Interviewer: The target is a putative AraC family transcriptional regulator from Mycobacteriales: MGISSFHKQFRAVTAMSPIQYQKRIRLQEARLQLFKRPHDIAAVSHSVGYSSASQFSREYRREFGVAPSADALRMRQEGQATA

The starting antibody Fv, numbered sequentially along each chain, is: VH: QVQLQQSDAELVKPGASVKISCKASGYLVYLPGLHWVKQKPEQGLEWIGYIKLKNGKKKYNEKFKGKATLTADKSSSTAYMQLNSLTSEDSAVYFCKMLFYDYWGQGTTLTVSS VL: DIVMTQSQKFMSTSLGNRVSVTCKASQNIGTNLAWFQQKPGQSPKTLIYSASVRASGVPDRFTGSGSGTDFTLTINNVQSEDLAEYFCQQFRRAPLTFGGGTKLEIK

This is the structural model for those sequences.
Amino acid sequence: MGISSFHKQFRAVTAMSPIQYQKRIRLQEARLQLFKRPHDIAAVSHSVGYSSASQFSREYRREFGVAPSADALRMRQEGQATA
Amino acid sequence: QVQLQQSDAELVKPGASVKISCKASGYLVYLPGLHWVKQKPEQGLEWIGYIKLKNGKKKYNEKFKGKATLTADKSSSTAYMQLNSLTSEDSAVYFCKMLFYDYWGQGTTLTVSS
Amino acid sequence: DIVMTQSQKFMSTSLGNRVSVTCKASQNIGTNLAWFQQKPGQSPKTLIYSASVRASGVPDRFTGSGSGTDFTLTINNVQSEDLAEYFCQQFRRAPLTFGGGTKLEIK
């Protein structure tokens, strides 16, 4: 199977390129890490491979519809409510 | 996409017990707490309590201690609420919901006929 | 318990108008407040959380403001589909109490 054929088959199944799929997985992991440590957004972004906090924030917002800081605030507030 | 599916409406007699289920389906990155809410016609919403599916940790609104018992089955991603010693005051629609995501169950109508 | 008060039980407005629904907490709750919309015969839907953050998929004509004890949900350019009841809920401390609701009617 050639590279072009692989990409066509991958898109048929997932509706995205392999690189886009990897970004989605990375961002899902970042959100889980943020749930575990919602006070340390910078550490979370770095742990999943972002060197730029602004790039992380833009991609996170694109994927989840909310900035990481707003999401972290919600996670802290709801965690306290159920402590 | 996550969905919360609740059990069907119940019609029961006073003094009986009922067990309402709330099944979470879809992909969950982690197992959040499920909250239970009571809504009577023309009245507001009341928070009953929560239960965490991961470990069964729970907390009740004091008003509902003794009336409601929350349990969970982690393997099926299902939370349960049992309501005991039913009276007409327990007739309501009961919702389950997640706080970390904007997901509400469809509601379960309980009618306690005198 | 923290008492949440929505002093306006009913409100009436016209299409395109701006309307504000208020909610007052009996104690300082910071920004630990959410707003919900419930249309007749439906489950509630989250509009705003953390006092001012719009939930995913909520039109930008819905805005939340306030902190501490006084909170406002503002609906700009009211649409016919905004016919609903609006509730606030605090999540600062259990029990996680709701306001009594405000029913919005569209003339």

Designer: Every structure and change in binding described here is a prediction rather than a measurement.

Interviewer: The first step is VL F91I, in CDR-L3. What happens?

Designer: Predicted binding is improved, and this becomes the working design. Isoleucine rests against target Gln77, as phenylalanine does. Elsewhere, VH Phe100 loses a backbone hydrogen bond to target Glu78, and VL Ser50 loses contact with target Leu73. The contacts do not explain the gain, though a smaller side chain may fit more easily.

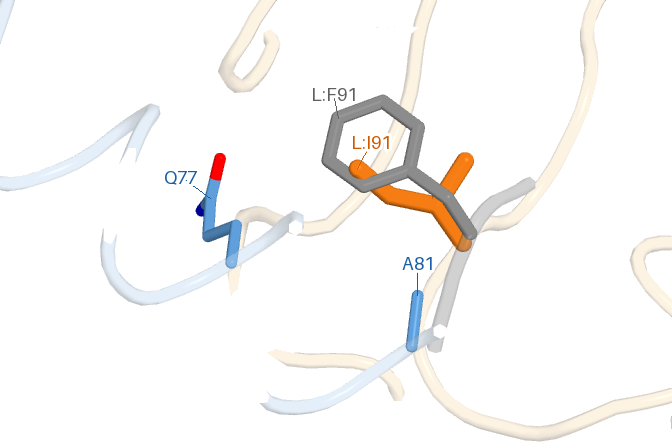
VL F91I beside target Gln77 and Ala81, with the old side chain gray, the new one orange and target residues blue. In every panel, a dashed line is a polar contact in that particular model; the text follows the consensus of the predictions, so the two can differ.

Interviewer: What about VH P32L/F100S with VL N32F?

Designer: Predicted affinity falls. In CDR-H3, VH Phe100 lies against target Arg31, Phe35, Asp71, Arg74 and Met75, whereas serine retains only Arg74. VH Leu32 gains packing against target Phe35 and Glu78, and VL Phe32 adds target Gln80 to its Gln77 contact. These additions may not make up for the missing CDR-H3 ring, but the three effects cannot be separated.

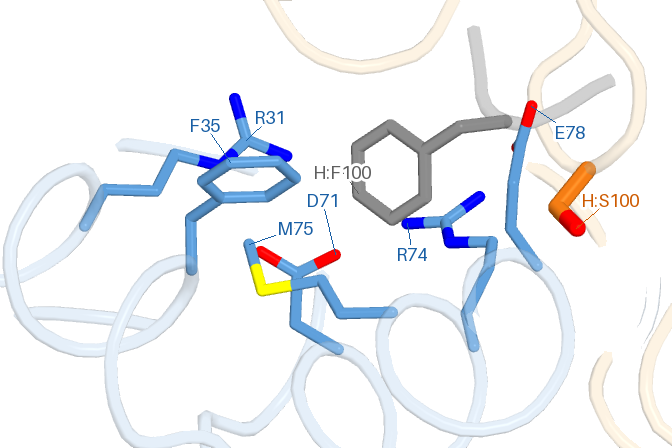
VH F100S with target Arg31, Phe35, Asp71, Arg74, Met75 and Glu78.

Interviewer: How does VH K52N with VL S50Y/R92S fare?

Designer: It scores below the working design. VH Asn52 gains a hydrogen bond to the backbone of target Gly79, VL Tyr50 preserves the bond to target Gln77, and VL Ser92 grazes the target's C-terminus. However, the binder shifts, rearranging its CDR-H1 contacts and separating VH Tyr50 from target Thr82. No single mutation can be blamed.

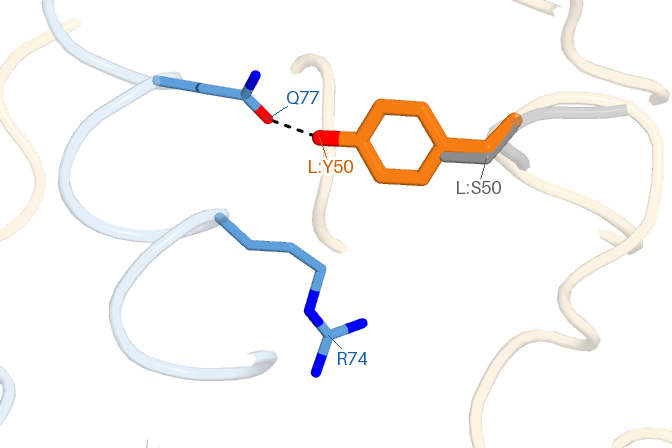
VL S50Y near target Arg74 and Gln77, with the old binder laid onto the new pose.

Interviewer: And VH D102G, in CDR-H3?

Designer: It is predicted to be deleterious. VH Asp102 forms a salt bridge with target Arg74, while glycine makes no lasting contact. The backbone bond from VH Leu99 to that arginine also goes. Although VH Phe100 regains its bond to target Glu78, losing the charge pair probably matters more.

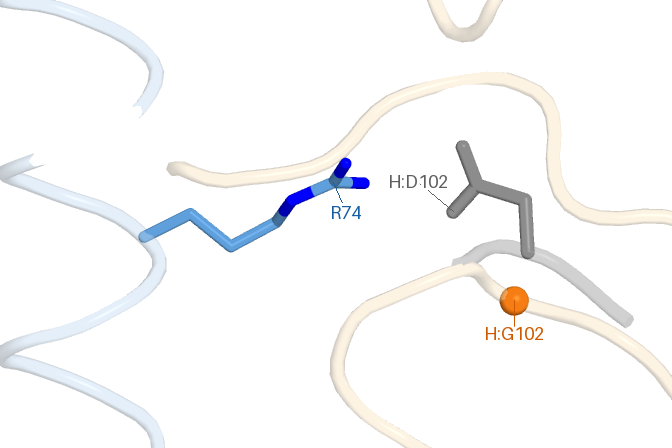
VH D102G beside target Arg74.

Interviewer: What comes of VH V29A with VL Y49R/I91F?

Designer: Predicted binding is greatly reduced. Beforehand, VH Val29 touches target Gln28 and Leu32, VL Tyr49 meets target Arg74, and VL Ile91 meets target Gln77. The mutant cannot be placed reliably, so its contacts are unknown. Repulsion between the new arginine and target Arg74 is plausible, but this step does not isolate it.

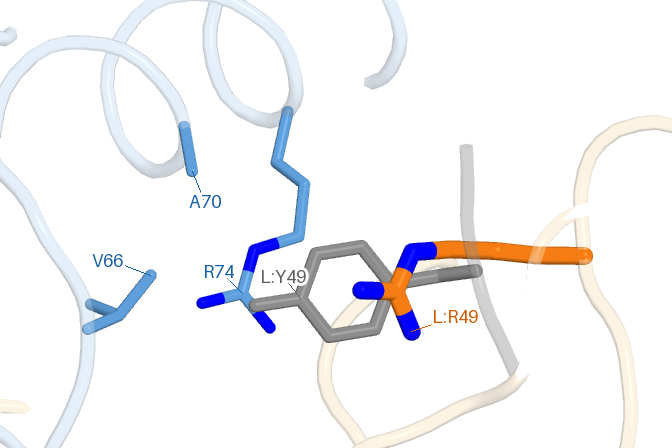
VL Y49R with target Val66, Ala70 and Arg74.

Interviewer: Next is VH L31M/F100S/Y101F. What is the result?

Designer: Predicted affinity rises, and all three mutations enter the working design. In CDR-H1, VH Met31 reaches target Leu32, Phe35 and Lys36, where leucine has no stable contact. VH Ser100 hydrogen-bonds to target Arg74 and Glu78 through both its backbone and its hydroxyl. VH Phe101 covers target Arg31, Phe35 and Met75, where tyrosine touches only Phe35. VH Tyr27 also engages target Arg31 and Leu32, while VH Val29, VH Tyr30 and VL Leu96 lose contacts.

The same serine appears in the second step, so its surroundings seem to matter. Here VH Phe101 may take over the hydrophobic role of the neighbouring ring, leaving serine to supply polar bonds. The credit still belongs to the group.

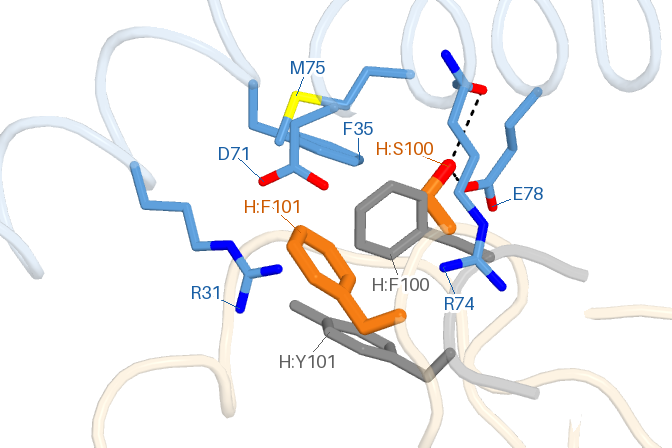
VH F100S/Y101F with target Arg31, Phe35, Asp71, Arg74, Met75 and Glu78.

Interviewer: What does VH P32L do by itself?

Designer: The mutant is expected to be a weaker binder. Either residue at this CDR-H1 position touches target Phe35. VH Lys57 gains a bond to the backbone of target Thr82, but VH Tyr27, Leu99 and Ser100 each lose an interaction. Proline's rigidity may help hold the loop in a shape that suits its neighbours.

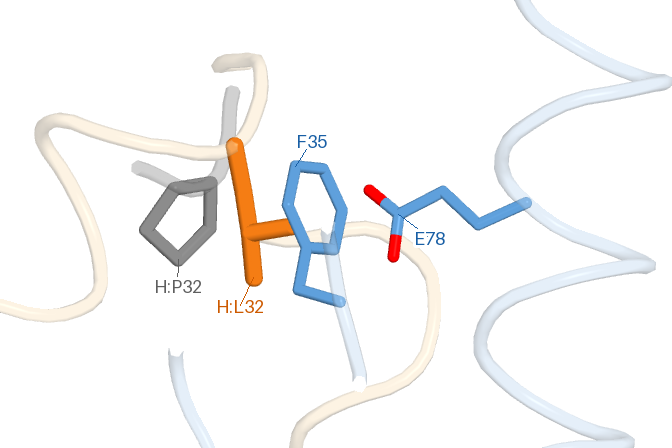
VH P32L beside target Phe35 and Glu78.

Interviewer: And VH Y27V, in the same loop?

Designer: Predicted binding is reduced. Tyrosine lies along target Gln28, Arg31 and Leu32 and hydrogen-bonds to the arginine. Valine keeps none of this, and VH Met31 loses target Phe35 and Lys36 as well. A short side chain with no hydroxyl apparently cannot engage that helix from here.

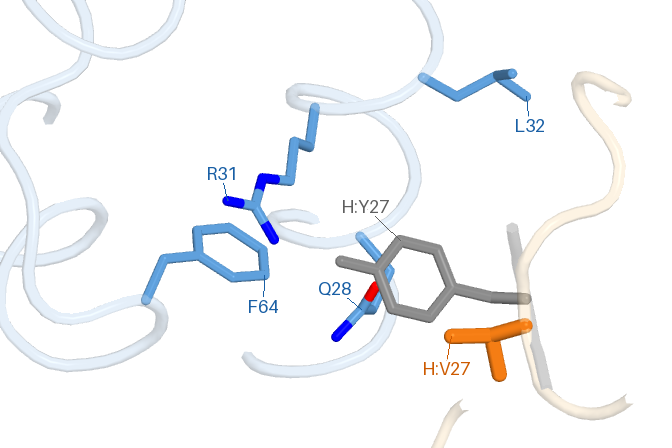
VH Y27V with target Gln28, Arg31, Leu32 and Phe64.

Interviewer: How about VL Y49F, in the framework?

Designer: It is predicted to be beneficial and joins the working design. Both rings sit against target Val66, Ala70 and Arg74, and the only contact change is a lost backbone bond from VH Leu99 to target Arg74. That leaves the gain unexplained, although a largely nonpolar patch might prefer a ring without a hydroxyl.

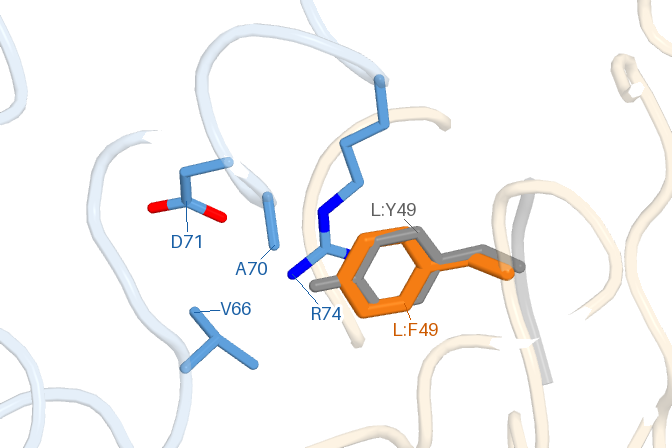
VL Y49F with target Val66, Ala70, Asp71 and Arg74.

Interviewer: What happens with VH D102F?

Designer: Predicted affinity falls sharply. Phenylalanine can lean on target Arg74, but cannot replace the salt bridge. VH Tyr27 also loses its hold on target Arg31 and Leu32, while VH Tyr30 and VL Leu96 gain packing. Together with the glycine result, this suggests that the negative charge is what counts here.

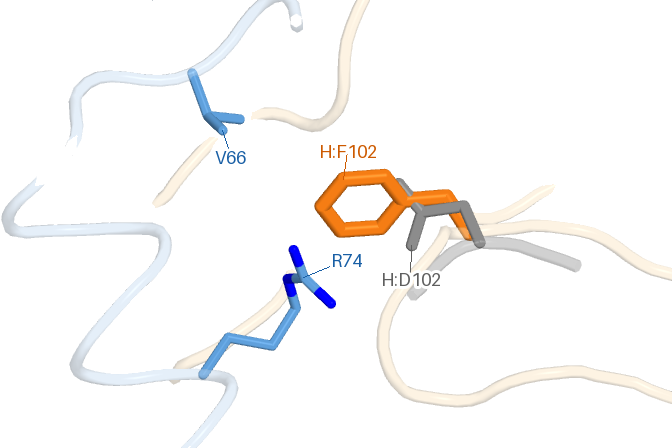
VH D102F beside target Val66 and Arg74.

Interviewer: What about VL L96Y, in CDR-L3?

Designer: It scores far below the working design. Leucine only brushes target Ala81, whereas tyrosine presses against it and hydrogen-bonds to its backbone. Yet VH His35 loses its bond to target Glu78, and other CDR-H1 contacts rearrange. The larger ring may disturb the region where VH and VL meet, costing more than it gains locally.

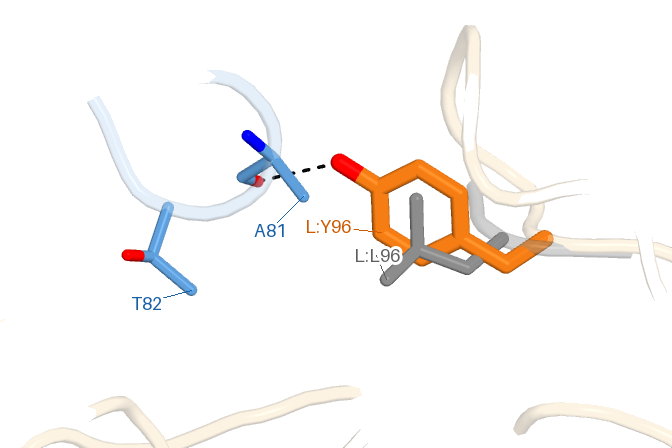
VL L96Y beside target Ala81 and Thr82.

Interviewer: And VL F49H?

Designer: A weaker binder is expected. Histidine keeps the contacts with target Ala70 and Arg74 but misses Val66. VH Pro32 also loses target Phe35, though VH Leu99 recovers its backbone bond. With phenylalanine ahead of both tyrosine and histidine, this patch seems to favor a nonpolar ring.

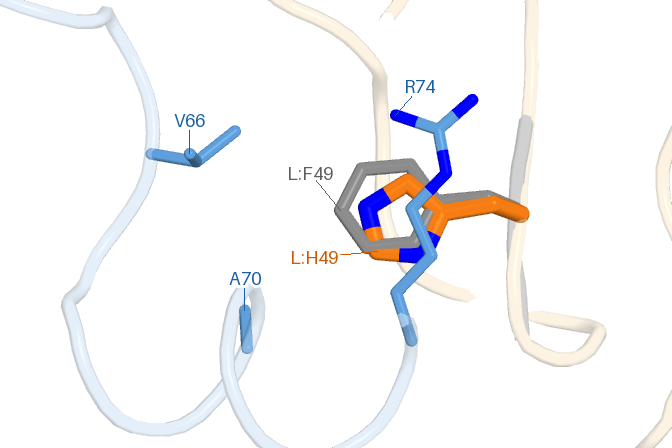
VL F49H with target Val66, Ala70 and Arg74.

Interviewer: Where does VL I91Q leave things?

Designer: Predicted binding is essentially unchanged, so isoleucine stays. In this background, either residue makes only glancing contact with target Gln77 and Ala81. Since polar glutamine does about as well, the earlier gain here may owe more to removing the bulky ring than to isoleucine's hydrophobicity.

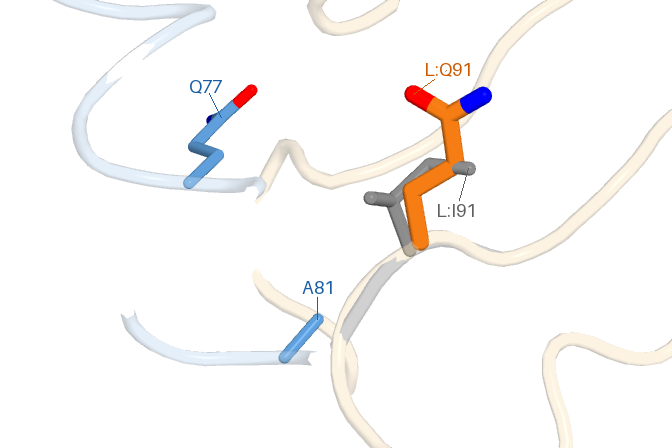
VL I91Q near target Gln77 and Ala81.

Interviewer: What is the effect of VH L99G, in CDR-H3?

Designer: Predicted affinity falls. Leucine sits against target Glu78, which glycine scarcely reaches. VH Tyr27 loses target Arg31, and VH Met31 gives up target Phe35 as VH Tyr30 picks it up. Removing the side chain probably sacrifices both packing and support for the surrounding loops.

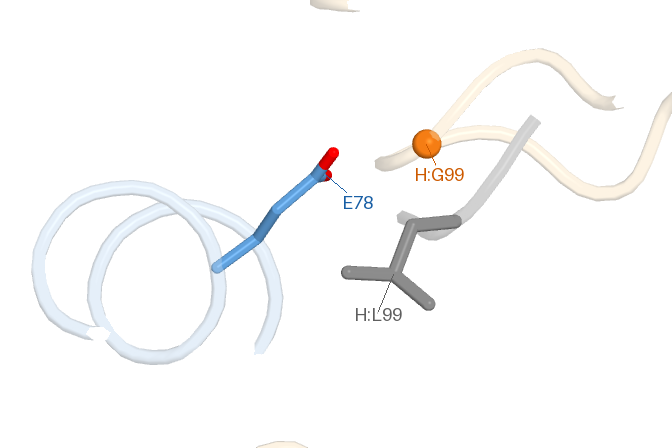
VH L99G beside target Glu78.

Interviewer: How does VL R54W, in CDR-L2, compare?

Designer: It is predicted to be neutral and is not kept. Both residues only skim target Val66, and a new backbone bond between VL Ala94 and target Ala81 brings no evident benefit. The position seems too peripheral for this change in chemistry to matter.

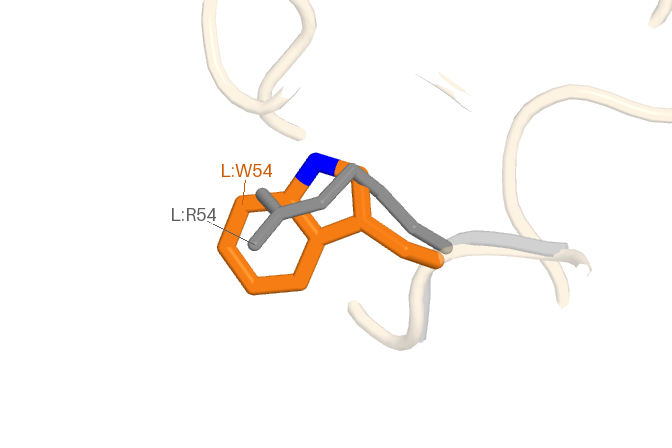
VL R54W, with no target residue close enough to be drawn.

Interviewer: What about VH G33A with VL F49Y/S50Y?

Designer: This is expected to be a much weaker binder. In the working design, VH Gly33 lies just within reach of target Glu78, VL Phe49 covers the patch around target Ala70, and VL Ser50 touches target Leu73 and bonds to Gln77. No dependable arrangement emerges for the mutant. Every mutation adds bulk, so crowding is possible, but only tyrosine at VL position 49 has been shown to score lower on its own.

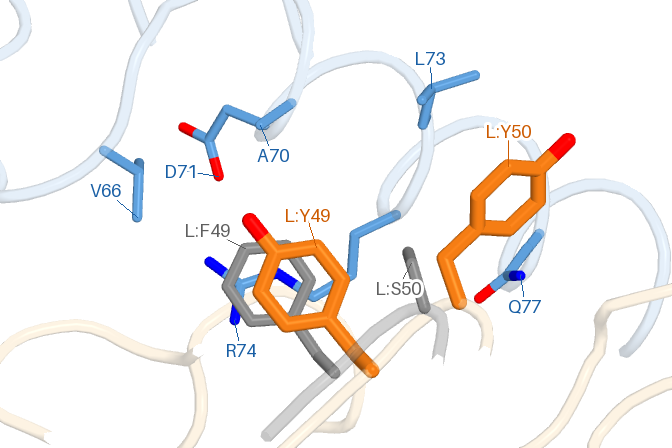
VL F49Y/S50Y with target Val66, Ala70, Asp71, Leu73, Arg74 and Gln77.

Interviewer: And VL N32S, in CDR-L1?

Designer: Predicted binding is about the same, and asparagine stays. Serine preserves the hydrogen bond to target Gln77 but not the packing against it. Elsewhere, VL Ala94 gains a backbone bond to target Ala81, and VH Ser100 loses contact with target Met75. Keeping the hydrogen bond may be enough here.

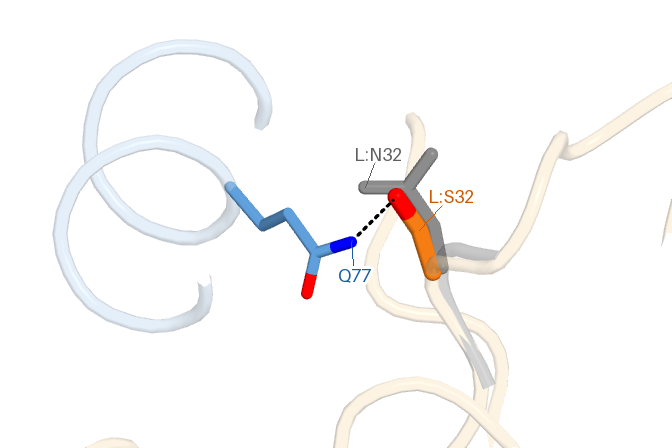
VL N32S beside target Gln77.

Interviewer: Which design is best overall?

Designer: The one carrying VH L31M/F100S/Y101F and VL Y49F/F91I. Its predicted binding is greatly improved over the start, and its interface is modelled with confidence. Its sequence is: VH: QVQLQQSDAELVKPGASVKISCKASGYLVYMPGLHWVKQKPEQGLEWIGYIKLKNGKKKYNEKFKGKATLTADKSSSTAYMQLNSLTSEDSAVYFCKMLSFDYWGQGTTLTVSS VL: DIVMTQSQKFMSTSLGNRVSVTCKASQNIGTNLAWFQQKPGQSPKTLIFSASVRASGVPDRFTGSGSGTDFTLTINNVQSEDLAEYFCQQIRRAPLTFGGGTKLEIK

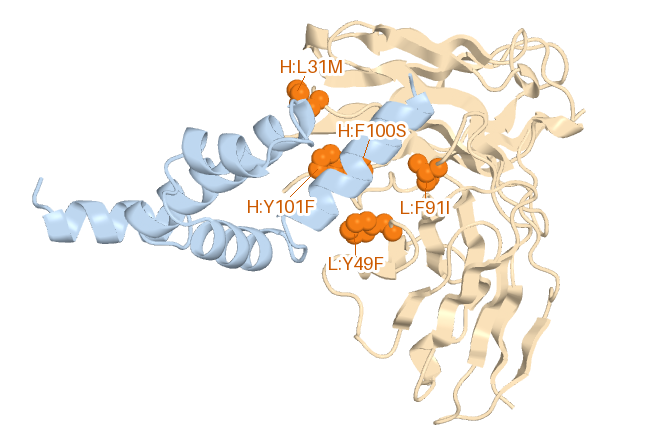
The whole final complex, with the target pale blue, the binder pale orange and side chains that differ from the start as orange spheres.

Interviewer: What does this target want from a binder?

Designer: The predictions favor large, mostly hydrophobic side chains over target Arg31, Leu32, Phe35 and Met75, supplied by VH Tyr27, Met31 and Phe101, with VH Pro32 alongside. Target Arg74 and Glu78 are best served by an acid at VH position 102, a small hydrogen-bonding residue at VH position 100 and packing from VH Leu99. The evidence for VH Met31, Ser100 and Phe101 applies to them as a set. In VL, the predictions favor a nonpolar ring at position 49 against target Val66 and Ala70, small polar residues at 31, 32 and 50 around target Gln77, and something less bulky than phenylalanine at 91.

They argue against breaking the salt bridge, shortening VH Tyr27 or Leu99, swapping VH Pro32 for leucine, or putting tyrosine at VL position 96. Tyrosine at VL position 50 is also suspect, though it appears only in combinations. A new local contact is not enough by itself, since several mutants that gain one lose others and are predicted to bind more weakly.